The target was BolA, a small bacterial protein, and the binder was a nanobody. The site lay where a helical stretch of BolA met neighbouring strands and loops, mixing nonpolar side chains with accessible backbone groups. All structures and changes in binding were computed, not measured.

Target sequence: MPTAIQTTINRKLQDAFCPQKLEVINESHLHVGHPHHEHAFDGKGETHFRVKILSVSFSGMTRVEIHRAIYKVLQKELATCVHALALEVESV

Starting nanobody: QVQLQESGGGLEQAGDSLRLSCAASGLISSTDIGGWFRQAPGKEREFVAYISSKGDKTYYTNSVKGRFTISRDNAKNTVYLQMNSLKPEDTAVYYCARVPRPSPYSDEPFRSYWGQGTQVTVSS

This is the structural model for those sequences.
């Protein structure tokens, strides 16, 4: 069963926070290192992501609390395949 | 354990009005946020409106501002969406959602609740 990590991240964040806006962007190709980068794309091309998320559920939370909540939801992905996760968070 | 049931969908003409209801059964946090989303065929589910747990703050996507009104009756555990000046572009399955407020003091995973959807069709 093929599952893209991007699709998994999208589903988990939708389920947890019902965001008004959500973009999950695979940025792995932007972070291929200068030496040895030609081997980076086999199934591992989903290692660096940017998440742009706006959710009313973040209202009244600090940026640190929001980051922790997101990392908790994506704990499995961060422990296995996602090496870097950039977060652009907004609340209403 | 929580179940959400939408009702009130139907076939309307452009310019008409329609009111959707979302009744919840089971225990929902007193701090939950109520919301409406919609999904047209072949498209991603999109945000329509949210209402705060007390009902004093509302938020709308730009395409429905001034036409749709979200409200809630906490005694009936129900969230409403009043849709005025309907357009064919509003045609979609409308889903309600209840979003518990995240708690920094709980080990429980955050999880939103979704209804099964109600069809709204607007002909020109």
């Amino acid at each position: 069963m093929p599952t893209a990590i991007q699709t998994t991240i999208n589903r988990k964040l939708q389920d947890a926070f019902c965001p008004q806006k959500l973009e999950v962007i695979n940025e792995s190709h932007l972070h291929v290192g200068h030496p040895h980068h030609e081997h980076a794309f086999d199934g591992k091309g989903e290692t660096h992501f940017r998440v742009k998320i706006l959710s009313v559920s973040f209202s009244g939370m600090t940026r640190v609390e929001i980051h922790r909540a997101i990392y908790k939801v994506l704990q499995k992905e961060l422990a296995t395949c996602v090496h870097a996760l950039a977060l652009e968070v907004e609340s209403v | 354990q929580v179940q959400l049931q939408e009702s009130g969908g139907g076939l309307e003409q452009a310019g008409d009005s329609l009111r959707l209801s979302c009744a919840a059964s089971g225990l929902i946090s007193s701090t939950d946020i109520g919301g409406w989303f919609r999904q047209a065929p072949g498209k991603e589910r999109e945000f329509v409106a949210y209402i705060s747990s007390k009902g004093d703050k509302t938020y709308y996507t730009n395409s429905v501002k001034g036409r749709f009104t979200i409200s809630r009756d906490n005694a009936k555990n129900t969230v409403y969406l009043q849709m005025n000046s309907l357009k064919p572009e509003d045609t979609a399955v409308y889903y309600c959602a209840r979003v518990p407020r995240p708690s920094p003091y709980s080990d429980e995973p955050f999880r939103s609740y979704w209804g099964q959807g109600t069809q709204v069709t607007v002909s020109s």

Residues are numbered sequentially along each chain, not by an antibody scheme. Each mutant was compared with the parent sequence, the best design up to that point. Substitutions were always in the nanobody, in its framework or its binding loops, CDR1 to CDR3.

## Mutant 1: position 57

Lysine 57 to arginine changed a CDR2 residue with no lasting target contact. The binder bearing it was predicted to perform like the parent sequence, which was kept. Arginine made no stable contact either, so this exchange of positive side chains probably went unfelt.

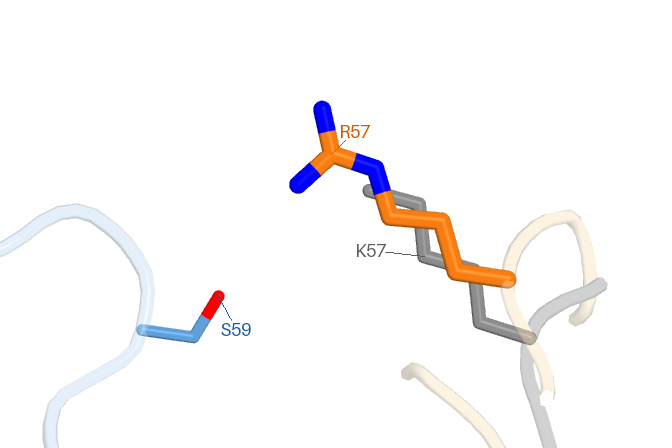
Lysine 57 to arginine near target Ser59, with the old side chain in gray, the new in orange and target residues in blue. Each close-up shows one of several predicted models, with close polar atoms joined by dashes; the text goes by what most predictions agree on, which may be fewer bonds.

## Mutant 2: position 59

Tyrosine 59 to methionine replaced a CDR2 ring resting against target Val56 and Val92. Computed binding was on a par with the parent sequence, which stayed. Methionine kept only Val92, and binder Tyr50 lost its contacts with target Cys18 and Gln20. Why these losses cost so little was unclear.

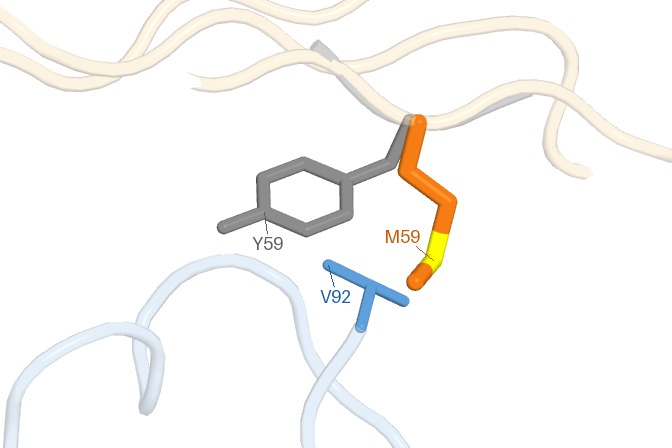
Tyrosine 59 to methionine beside target Val92.

## Mutant 3: positions 59, 101, 102 and 104

Tyrosine 59 to phenylalanine came with three CDR3 substitutions: arginine 101 to asparagine, proline 102 to tryptophan and proline 104 to asparagine. Tyr59 had met target Val56 and Val92, and Arg101 had hydrogen-bonded to the Ser59 backbone. Pro102 had lain against Phe17, Ser57 and Met61, while Pro104 grazed Glu65.

The set was predicted to make a looser binder and was dropped. No reliable complex emerged. Removing two prolines may have slackened CDR3, but no substitution could be blamed individually.

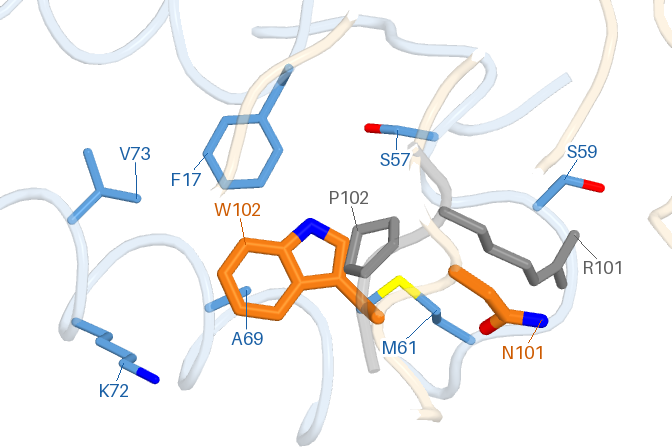
Proline 102 to tryptophan and arginine 101 to asparagine, with target Phe17, Ser57, Ser59 and Met61.

## Mutant 4: positions 50 and 108

Tyrosine 50 to arginine, in CDR2, accompanied glutamate 108 to aspartate, in CDR3. Tyr50 had contacted target Cys18, Gln20 and Val56 and hydrogen-bonded to the Cys18 backbone; Glu108 had only brushed Lys72. The modelled variant was less able to bind and was set aside. Its placement was uncertain, and the two effects could not be separated here.

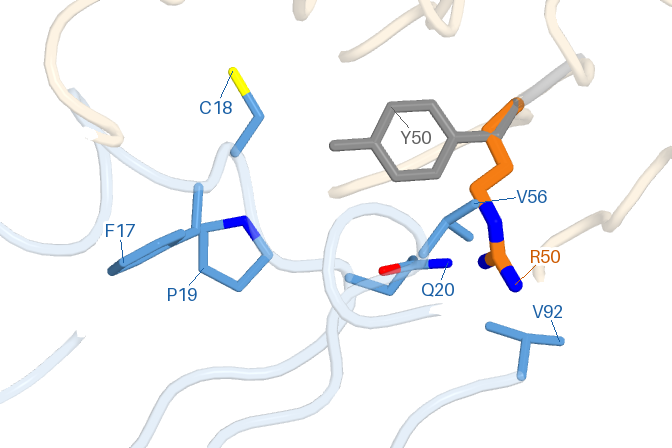
Tyrosine 50 to arginine, with target Cys18, Gln20 and Val56.

## Mutant 5: position 111

Arginine 111 to asparagine altered a CDR3 residue that skimmed target Asp15. This binder was predicted to match the parent sequence, which was retained. Asparagine held no persistent contact, suggesting that the positive charge was dispensable.

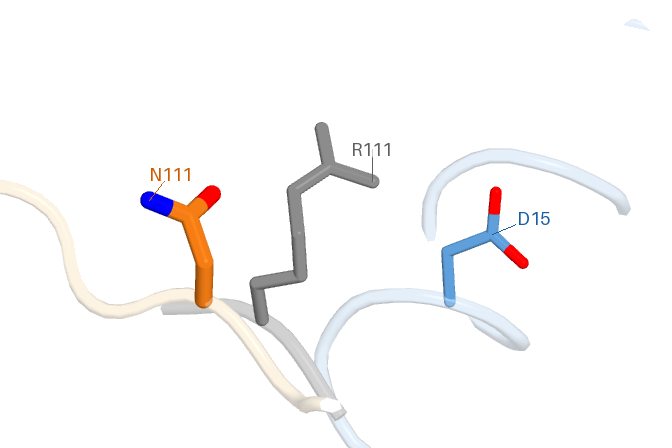
Arginine 111 to asparagine near target Asp15.

## Mutant 6: position 50

Tyrosine 50 to arginine, now alone, again removed the ring from target Cys18, Gln20 and Val56. The prediction was a loss of binding relative to the parent sequence, with no dependable binding geometry. The discarded substitution was thus harmful by itself, plausibly because a charged group suited this partly nonpolar patch poorly.

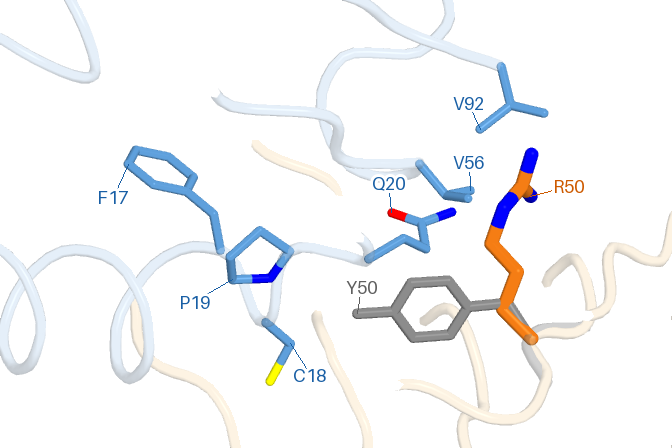
Tyrosine 50 to arginine amid target Cys18, Gln20 and Val56.

## Mutant 7: positions 50 and 100

Tyrosine 50 to methionine, at the same patch, was paired with proline 100 to arginine, at a CDR3 position without regular target contact. The pair was predicted to make a tighter binder and became the parent sequence.

Met50 touched only target Val56, and Arg100 made no lasting contact. Elsewhere, binder Val99 gained packing on target Ser57, Arg101 a hydrogen bond to that serine's backbone, and Phe110 packing on Ala16. A flexible, uncharged residue at 50 or a freer backbone at 100 may have let CDR3 settle closer.

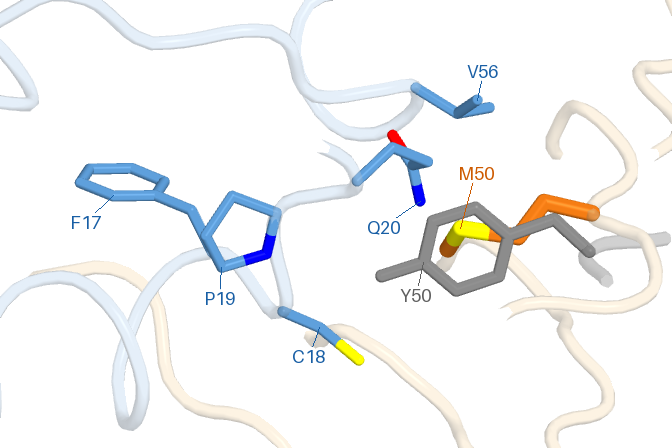
Tyrosine 50 to methionine, with target Cys18, Gln20 and Val56.

## Mutant 8: position 110

Phenylalanine 110 to leucine replaced a CDR3 ring nestled among target Ala16, Phe17, Ser57, Met61 and Ala69. The variant was expected to bind less well and was not kept. It could not be placed with confidence; leucine, although hydrophobic, probably lacked the broad, flat face this surface favored.

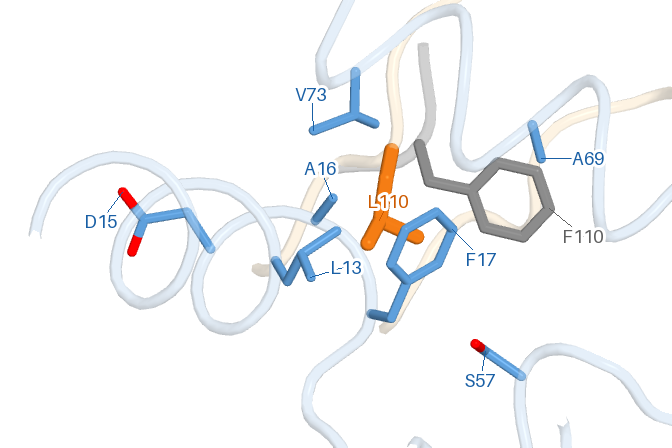
Phenylalanine 110 to leucine, with target Ala16, Phe17, Ser57 and Ala69.

## Mutant 9: positions 101 and 112

Arginine 101 to valine was combined with serine 112 to tyrosine in CDR3. Arg101 had hydrogen-bonded to the backbone of target Ser57 and Ser59. Ser112 had bonded to the Asp15 backbone through both its own backbone and its side chain.

This binder fell far short of the parent sequence in predicted binding and was abandoned. No credible arrangement was found. Valine cannot form side-chain hydrogen bonds, and tyrosine may have been too bulky, though their shares were unresolved.

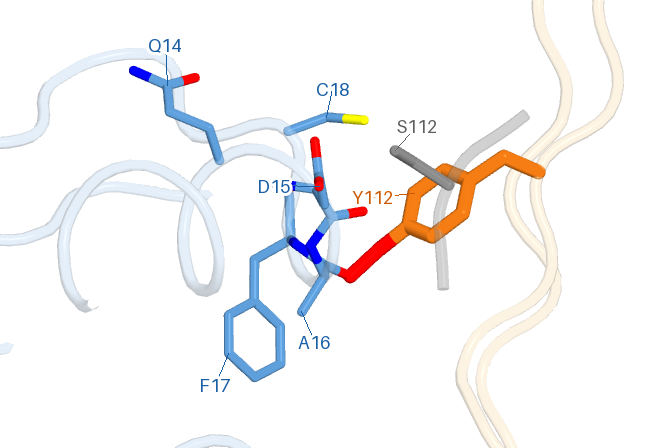
Serine 112 to tyrosine, with target Gln14 through Cys18.

## Mutant 10: positions 101, 106, 108 and 111

CDR3 received arginine 101 to tryptophan, serine 106 to asparagine, glutamate 108 to glutamine and arginine 111 to phenylalanine. Arg101 had bonded to target Ser57 and Ser59, and the Ser106 backbone to Lys72. Glu108 had lightly touched Lys72, and Arg111 had grazed Asp15 and Ala16.

Computed binding showed a large loss, and the parent sequence stood. The complex was poorly defined. Losing Arg101 was a possible cause, shared with mutants 3 and 9 but never isolated.

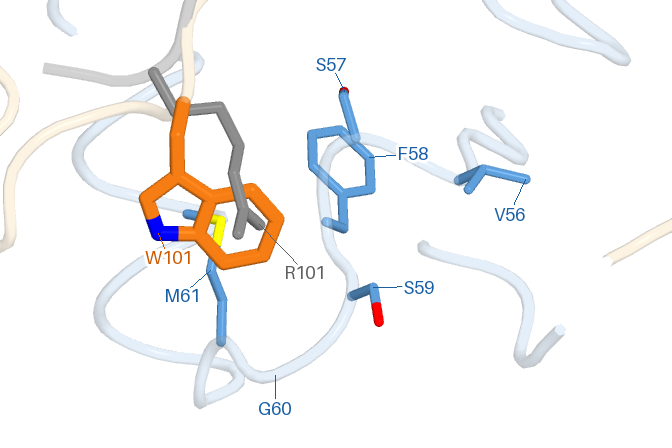
Arginine 101 to tryptophan, with target Val56 through Met61.

## Mutant 11: position 110

Phenylalanine 110 to tyrosine added a hydroxyl to the ring lying among target Ala16, Phe17, Ser57, Met61 and Ala69. It was predicted to loosen binding and was rejected. Tyrosine retained only Phe17 and Ala69. Together with leucine, this suggested a site sensitive to both shape and polarity.

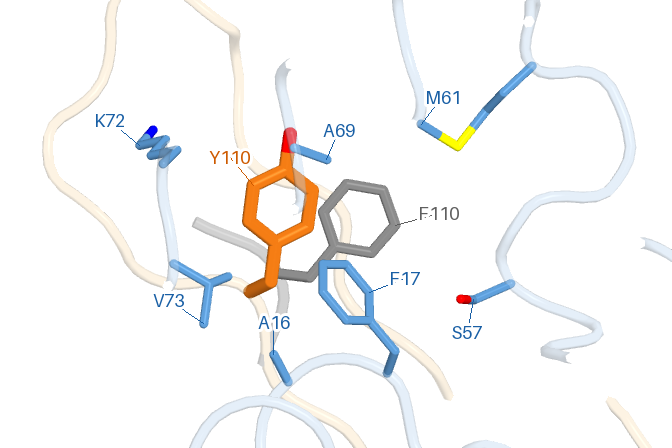
Phenylalanine 110 to tyrosine, with target Ala16, Phe17, Met61 and Ala69.

## Mutant 12: position 111

Arginine 111 to leucine changed a residue in glancing contact with target Asp15 and Ala16. The modelled variant was less able to bind, lacked a convincing placement and was dropped. Since asparagine had been tolerated in an earlier parent, this edge position may have preferred polarity rather than charge as such.

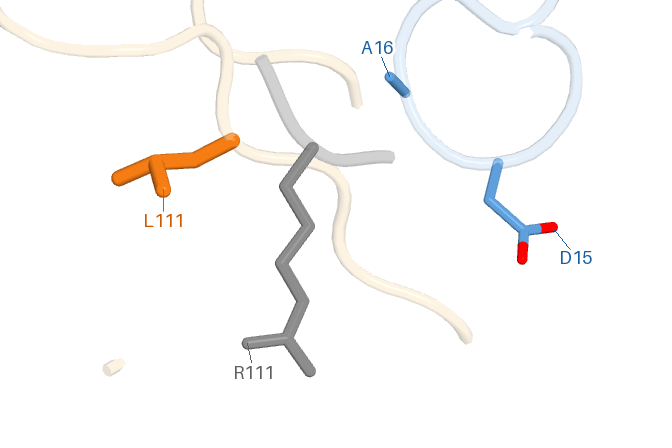
Arginine 111 to leucine near target Asp15 and Ala16.

## Mutant 13: position 58

Threonine 58 to proline altered a CDR2 residue with no sustained target contact. The binder bearing it was predicted to outperform the parent sequence and replaced it. Proline formed no sustained contact either, so the interface offered no explanation; it may have stiffened the backbone beside binder Tyr59.

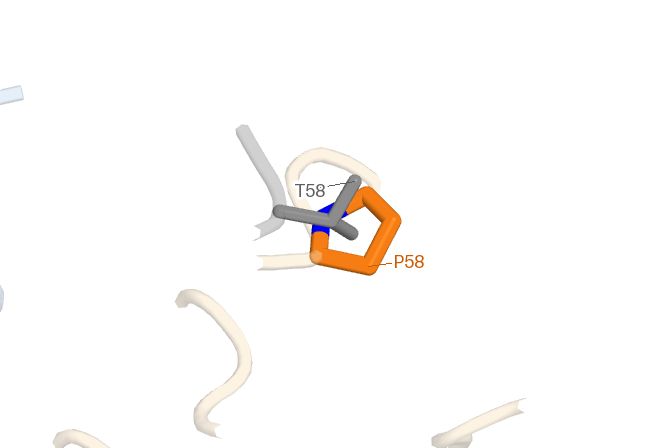
Threonine 58 to proline, with no target residue close enough to draw.

## Mutant 14: positions 33, 52, 57 and 102

Isoleucine 33 to glycine, in CDR1, joined serine 52 to asparagine, lysine 57 to arginine and proline 102 to threonine. Ile33 had rested on target Ser57; the others had no consistent contact in this parent. The prediction was a gain in binding, and all four were carried forward.

Asn52 packed against and hydrogen-bonded to target Ser59, Arg57 lay on Val92, and Thr102 brushed Lys72. Gly33 lost its contact, and binder Arg101 stopped packing on target Ser57. Binder Met50 and Tyr59 both reached target Gln20, and Tyr59 also met Leu54. CDR2 seemed to sit more fully against BolA, but the credit belonged to the set, especially as Arg57 alone had earlier been neutral.

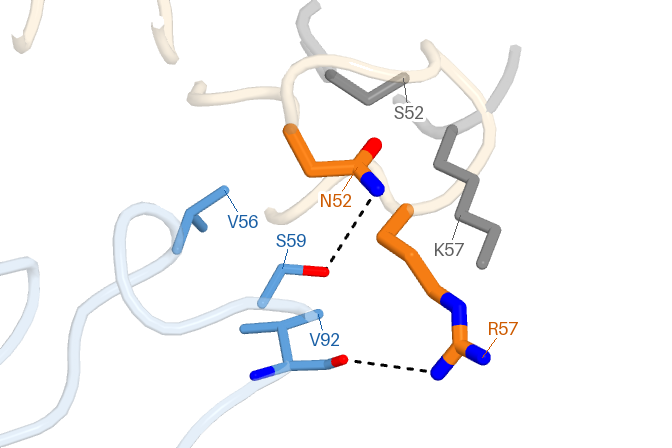
Lysine 57 to arginine and serine 52 to asparagine, with target Val56, Ser59 and Val92.

## Mutant 15: positions 50, 52, 58 and 102

Methionine 50 to tyrosine, asparagine 52 to serine, proline 58 to threonine and threonine 102 to proline restored starting residues. Met50 had contacted target Cys18, Gln20 and Val56, and Asn52 had bonded to Ser59. Pro58 had grazed Val92, and Thr102 had grazed Lys72.

The reversions were predicted to make a much looser binder and were discarded. Tyr50 held only Val56, and the other three made no firm contact. Binder Phe47 gained target Val56, but Arg57 lost Val92, and Tyr59 lost Gln20 and Leu54. The CDR2 contacts apparently depended on one another.

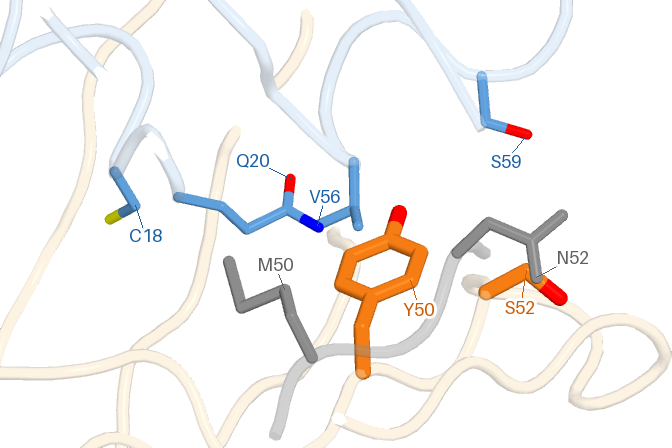
Methionine 50 to tyrosine and asparagine 52 to serine, with target Cys18, Gln20, Val56 and Ser59.

## Mutant 16: positions 28 and 107

Isoleucine 28 to threonine, in CDR1, came with aspartate 107 to proline, in CDR3. Ile28 had no enduring target contact, and Asp107 had skimmed target Lys72. The variant was expected to bind less well and was not adopted. Pro107 still skimmed Lys72, but the backbone hydrogen bond from binder Ser106 to that lysine disappeared. Proline may have distorted the loop, although Thr28 could not be excluded.

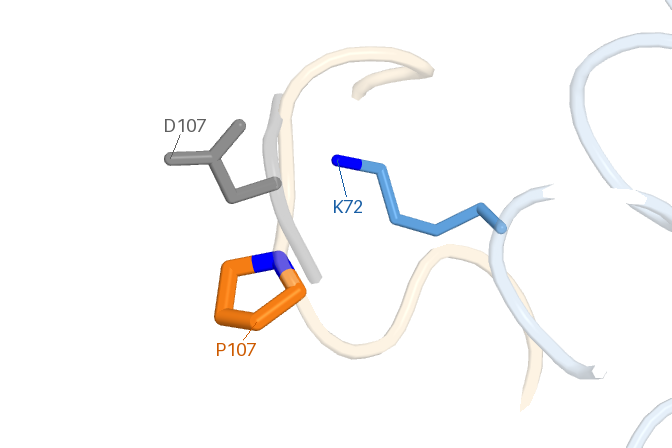
Aspartate 107 to proline beside target Lys72.

## The final design and what the target favored

Mutant 14 was the best overall, carrying Gly33, Met50, Asn52, Arg57, Pro58, Arg100 and Thr102. Its predicted binding far exceeded that of the start, with moderate confidence in the modelled interface.

Final nanobody: QVQLQESGGGLEQAGDSLRLSCAASGLISSTDGGGWFRQAPGKEREFVAMINSKGDRPYYTNSVKGRFTISRDNAKNTVYLQMNSLKPEDTAVYYCARVRRTSPYSDEPFRSYWGQGTQVTVSS

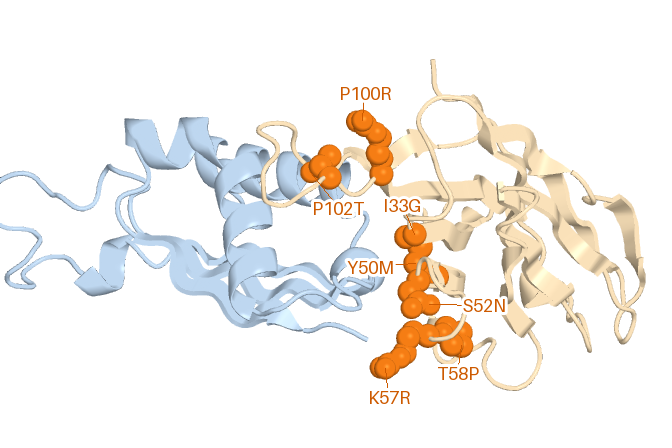
The final complex, with BolA in pale blue, the nanobody in pale orange and side chains differing from the start as orange spheres.

The predictions favored nonpolar cover for target Cys18, Gln20 and Val56, supplied by binder Met50, Tyr59, Val99 and the framework rings Phe37, Phe47 and Trp114. They also favored phenylalanine at 110, against target Ala16, Phe17 and Met61. Around this core lay hydrogen bonds, from binder Asn52 and Arg101 to target Ser59, from Ser112 to Asp15, and from the Ser103 and Ser106 backbones to Lys72. Proline at 58 and a polar side chain at 111 were also preferred.

The predictions argued against arginine at 50, leucine or tyrosine at 110, and leucine at 111. Combined substitutions also counselled caution over replacing Arg101, enlarging Ser112, placing proline at 107 or undoing the CDR2 changes together.